User: The target is Mini-ribonuclease 3 from the Terrabacteria group.

Target sequence: MNNYQMLNGSNLAYVGDAYFELRVRIHLLEKGITKNAQLRKISIKYVSAWAHQHIFENLKQYLTTDEMQYFLRGRNNAPHGYRKNVDHTTYIVSTGFEAVIGYLYLKGEKERLDELIEMIFSIVESGE

Starting minibinder: SNAEEVRSALSTRKFFLQIARQLWKNAGKSPRGAAKYRKLVARGRRFAQRASRRNPALAESLEEFDASVAEIEQ

In silico complex, binder last:
């Protein structure tokens, strides 16, 4: 998609959510985890809103200026309203995180996106 | 741009070296700690190698990464 600049942060997060989920699922299968109960349990460490916030806190100093601007677009344009069982700060940071992924995917920055995803997996896995 | 690519590659290298320093503290204490360290370094090394092949301005990136790892392990 060549008009990603016209999308709001929520639209970018919509794409980033799906793409990041896909990369996590492939990654877990490549690690040899094939039982559905284990896949669901382990994936929470990567794809939950809490996981996204934790990842961002350790990733943010390594983002480019443009990536940071798209994070803010997602964070600042997260849907308004109460979200039961999710802290507001966690939710809006998670939306910002997903927007960065969506931005890089739609722009076609394959190499940079791969770099960030490996950094993300390293953050999650170094804490294990 | 070329300048942006160089900046992001150097940022990625800094990221992996920072985590490698933290993991090194426990790498000698257990096989699990050693495995975490080796896996992290291998990931960082793959990106340094790809950067070296992809961009002439990063031609020494792999050698510089390996030298930094050697410094950590001293």

Model: Every structure and effect discussed here is a prediction, and none rests on measured binding.

User: The first variant is S8→R, in the binder's first helix, where serine rests against target R112. What happens?

Model: The substitution is predicted to be helpful, and this variant becomes the parent. Arginine still lies against target R112, bringing like charges together, while binder T12 loses its hydrogen bond to that residue and its contact with target M119. These contacts do not explain the gain.

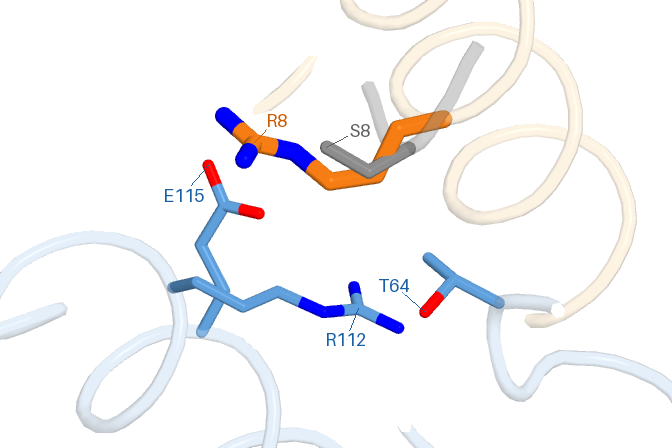
S8→R is shown near target T64, R112 and E115, with the old side chain gray, the new one orange and target residues blue. Only one of the repeated predictions is pictured each time, with dashes for its possible hydrogen bonds; the discussion ignores those that don't recur across predictions.

User: Binder I19, on the same helix, only grazes target S126. What does I19→L do?

Model: Predicted binding is stronger, so the parent takes on L19. Leucine settles against target S122 and S126. Its branch lies farther from the backbone than isoleucine's, which probably suits the distance to this target helix.

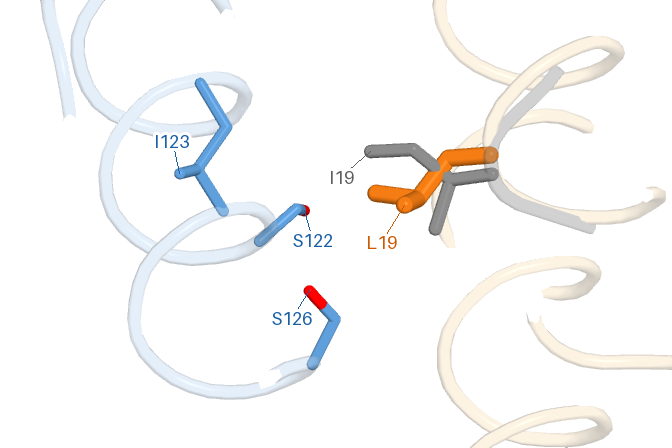
I19→L is shown with target S122, I123 and S126.

User: Binder F15, also in the first helix, sits among target Y62, M119, S122 and I123. How about F15→Y?

Model: By the model, this variant is far less likely to bind, and F15 stays. No reliable bound arrangement emerges, so there are no new contacts to interpret. The largely nonpolar site may lack room or a hydrogen-bond partner for the added hydroxyl.

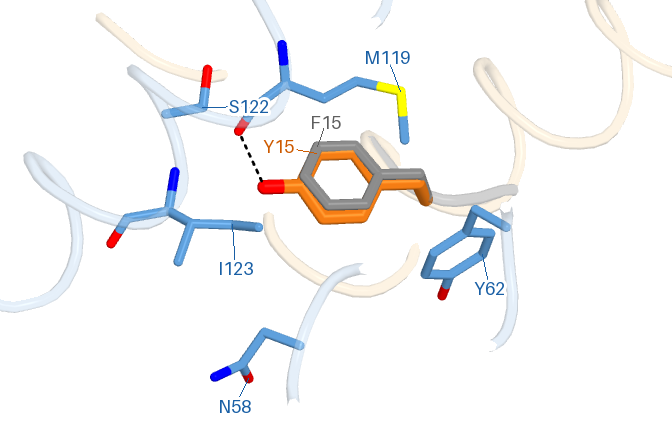
F15→Y is shown with target Y62, M119, S122 and I123.

User: And F15→I, among those same target residues?

Model: It is expected to hurt greatly, leaving the parent unchanged. Again the binder cannot be placed with confidence. Hydrophobicity alone seems insufficient, as a shorter, branched side chain probably cannot fill the space of a flat ring.

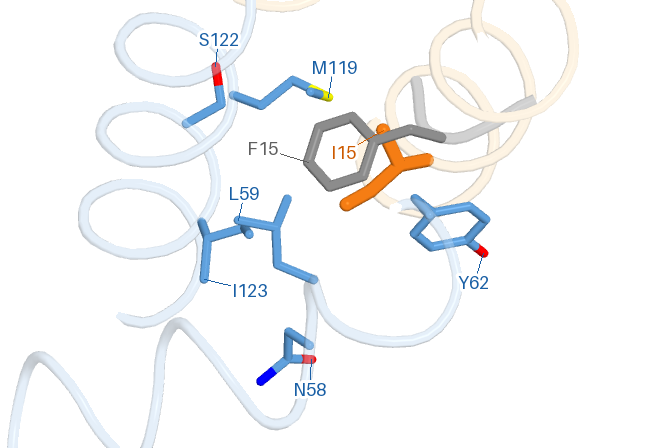
F15→I is shown with target L59, Y62, M119 and I123.

User: In the binder's second helix, R43 forms salt bridges with target E118 and E125 and a hydrogen bond with S122. What follows from R43→Y?

Model: Predicted binding is weaker, so the parent keeps R43. Tyrosine only brushes target H27, E118 and S122, and binder T12 trades its hydrogen bond to target E115 for one to R112. Losing the positive charge between the glutamates is the likely cost.

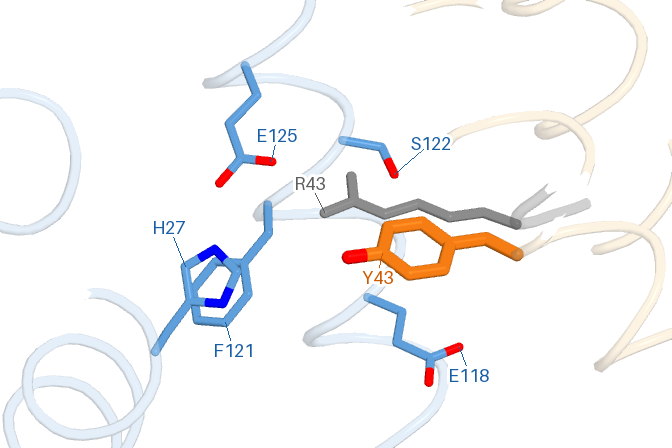
R43→Y is shown with target H27, E118, S122 and E125.

User: Suppose R8→K and Q18→H come together. Binder R8 lies against target T64 and R112, and Q18, in the first helix, hydrogen-bonds to target Y62.

Model: The pair is predicted to be harmless, but it brings no gain and is not kept. Lysine preserves the packing against target T64 and R112, while histidine makes only faint contact with Y62. Either both substitutions matter little or their effects offset each other.

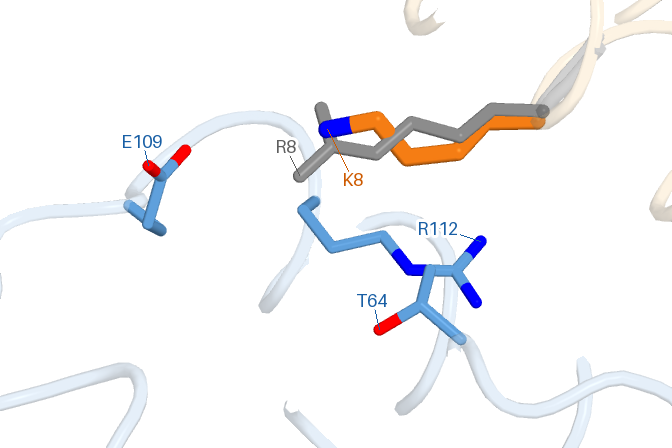
R8→K is shown with target T64, E109 and R112.

User: What about R43→W, replacing the arginine that binds target E118, S122 and E125?

Model: This is predicted to be very harmful, and the parent stands. Tryptophan lies against target H27, E118, F121 and S122 but lacks arginine's salt bridges and hydrogen bond. Binder R50 picks up a salt bridge to target E118, while binder T12 and K14 lose contact with target E115 and Y62, respectively. Broad packing apparently cannot replace charge pairing here.

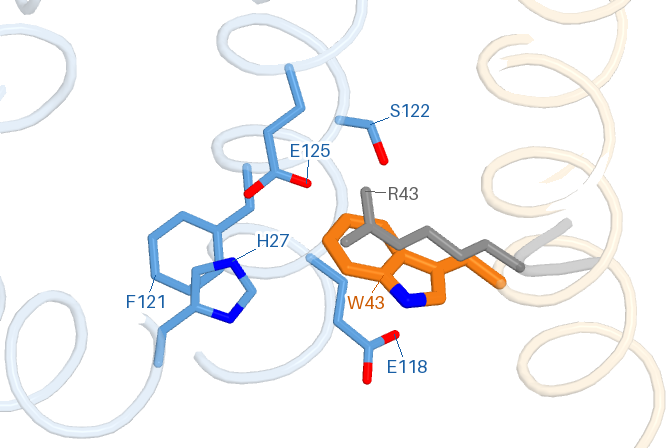
R43→W is shown with target H27, E118, F121, S122 and E125.

User: Binder K14, in the first helix, leans on target Y62. How does K14→R fare?

Model: Predicted binding is about the same, and K14 remains. Arginine leans on target Y62 too, suggesting that either long side chain supplies this contact.

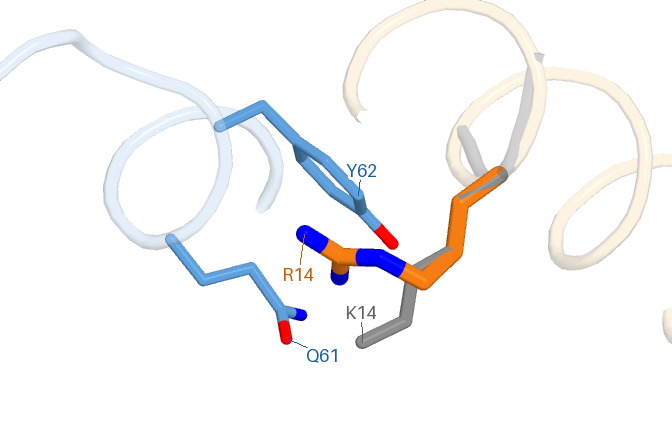
K14→R is shown with target Q61 and Y62.

User: Consider F16→T with K36→M. Binder F16 touches target M119. K36, in the second helix, rests on target E128 and hydrogen-bonds to the backbone of S126 and E128.

Model: Together they are expected to hurt, so neither is carried forward. Threonine has no lasting target contact, and methionine lies against target E125 and S126 without the hydrogen bonds. The binder shifts, and its L19 and L23 come off target S126. Lost ring packing, lost backbone bonds or both could be responsible.

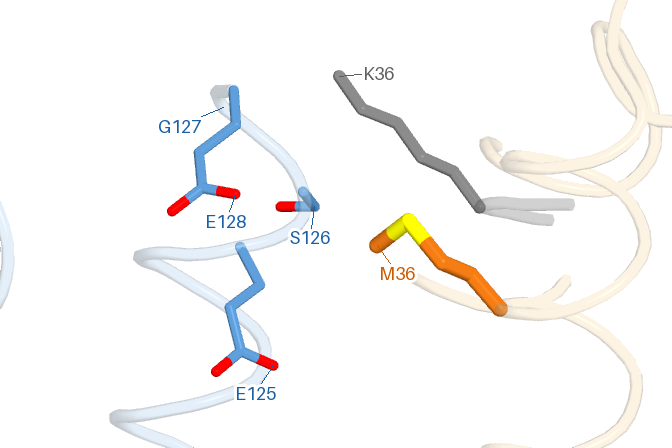
K36→M is shown with target E125, S126, G127 and E128.

User: What of Q18→D with F47→L? Binder Q18 hydrogen-bonds to target Y62, and F47, in the second helix, lies against target E115 and E118.

Model: The model makes this variant more likely to bind, and both substitutions enter the parent. Aspartate keeps the hydrogen bond and also nestles against target Y62, while leucine keeps the contacts with E115 and E118. Binder R8 gains a salt bridge to target D66, though binder E4 now sits near the like charges of target D66 and E109. A closer fit at position 18 or less bulk at 47 might help, but neither can be credited alone.

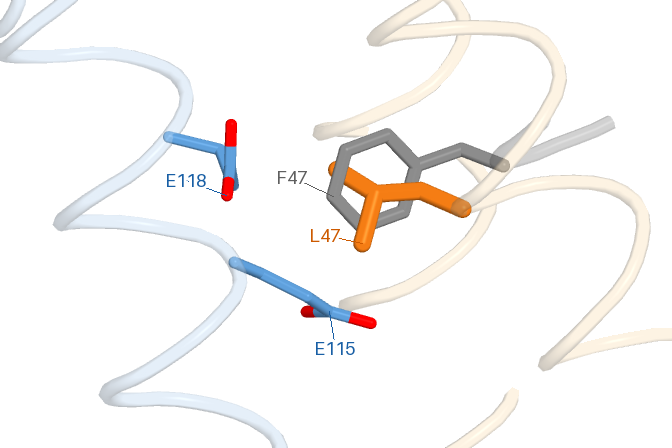
F47→L is shown with target E115 and E118.

User: Binder R8 now forms salt bridges with target D66 and E109, sits near positive K107, and meets R112 through packing and a backbone hydrogen bond. What does going back with R8→S do?

Model: It is expected neither to help nor to hurt, and the parent keeps R8. Serine retains only the packing against target R112. The salt bridges may be offset by nearby repulsion, and arginine's earlier advantage does not show in this parent.

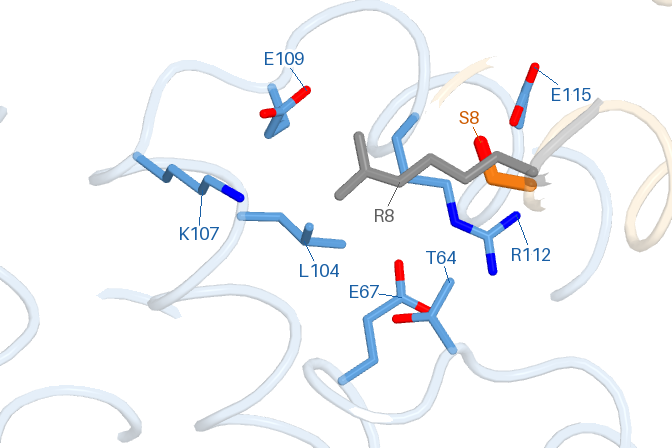
R8→S is shown with target T64, K107, E109 and R112.

User: How does F15→V do, where the ring meets target Y62, M119, S122 and I123?

Model: Predicted binding is far weaker, so F15 is retained. Valine reaches target Y62 and M119 but not S122 or I123, and binder L19 loses contact with target S126. Taken with tyrosine and isoleucine, this suggests a site closely matched to phenylalanine's size and shape.

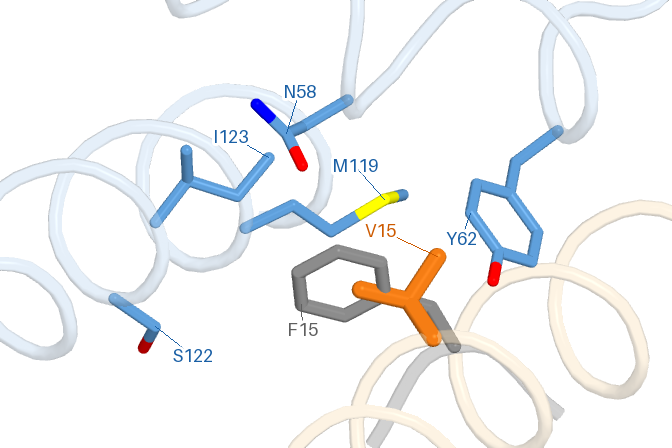
F15→V is shown with target Y62, M119, S122 and I123.

User: R8→E reverses the charge that pairs with target D66 and E109, beside R112. What is the effect?

Model: The reversal is predicted to be harmless, with no gain to carry forward. Glutamate rests against target T64 and R112, near the like charges of E67 and E109. This patch carries both signs, which may explain why it shows no steady preference.

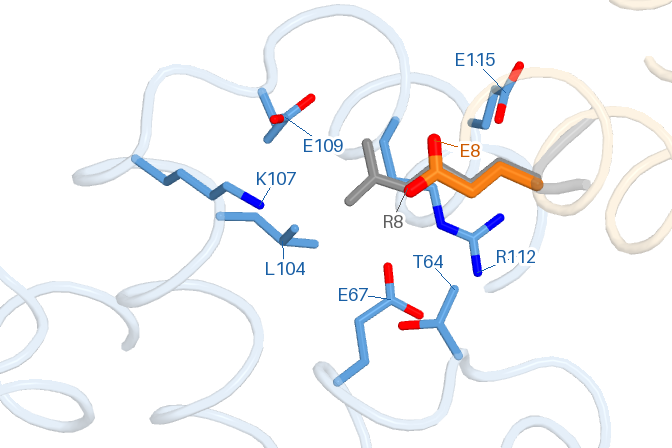
R8→E is shown with target T64, E67, E109 and R112.

User: Take R32→Y with R43→H, both in the second helix. Binder R32 hydrogen-bonds to the backbone of target E128, while R43 engages target E118, F121, S122 and E125.

Model: This variant is less likely to bind, by the model, and both arginines stay. Tyrosine keeps the backbone bond and adds packing against target E128. Histidine touches and hydrogen-bonds to target E118, but the salt bridges are gone. The other variants at position 43 make that loss the likelier cause, though this pair does not isolate it.

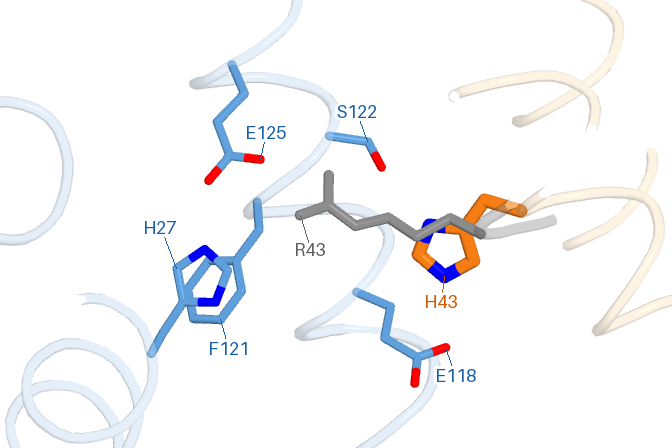
R43→H is shown with target E118, F121, S122 and E125.

User: And D18→V with R50→W? Binder D18 touches and hydrogen-bonds to target Y62, and R50, in the second helix, forms salt bridges with target E111 and D114.

Model: The combination is predicted to be harmful and is set aside. Valine scarcely reaches target Y62, and tryptophan simply rests on E111. Each removes polar interactions, so either could account for the decline.

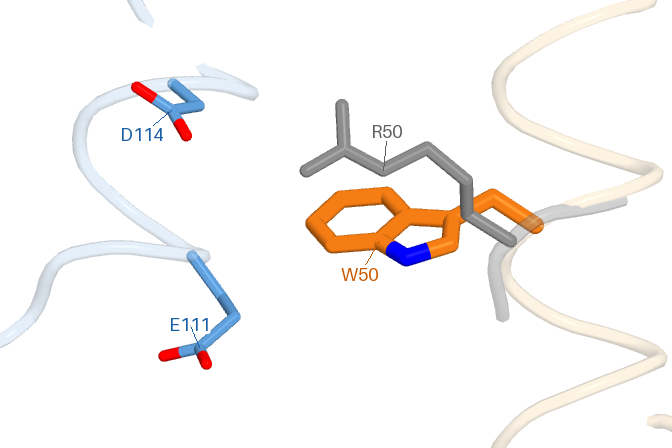
R50→W is shown with target E111 and D114.

User: Binder T12, in the first helix, hydrogen-bonds to target R112 and E115 and lies against E115 and M119. What does T12→N do?

Model: Predicted binding hardly changes, and the parent keeps T12. Asparagine gives up the packing but preserves the hydrogen bonds, which may be what this position mainly contributes.

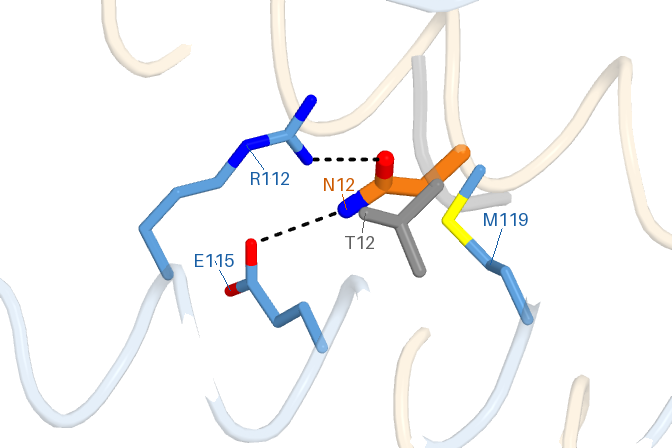
T12→N is shown with target R112, E115 and M119.

User: Which design comes out best overall?

Model: It is the parent carrying S8→R, I19→L, Q18→D and F47→L. Its predicted binding is far stronger than the starting design's, and its interface is modelled with confidence.

Final sequence: SNAEEVRRALSTRKFFLDLARQLWKNAGKSPRGAAKYRKLVARGRRLAQRASRRNPALAESLEEFDASVAEIEQ

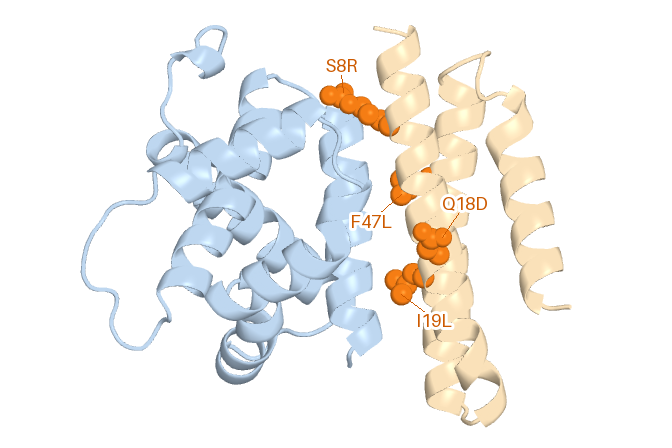
The whole final complex is shown with the target pale blue, the binder pale orange and side chains that differ from the start as orange spheres.

User: What does this target want from a binder?

Model: The predictions favor phenylalanine at binder position 15, set among target Y62, M119, S122 and I123, and arginine at 43, bridging target E118 and E125. They also prefer leucine to isoleucine at 19, against target S122 and S126.

Binder D18 and L47 are favored as a pair. Paired variants also support, less directly, keeping the ring of F16, the backbone hydrogen bonds from K36, and the charge of R50 facing target E111 and D114. There is more freedom elsewhere: binder position 12 accepts threonine or asparagine, 14 accepts lysine or arginine, and 8 tolerates serine or either charge in the final design.

The predictions argue most strongly against adding a hydroxyl to binder F15, shrinking it to a branched side chain, or trading the salt bridges of R43 for an aromatic ring.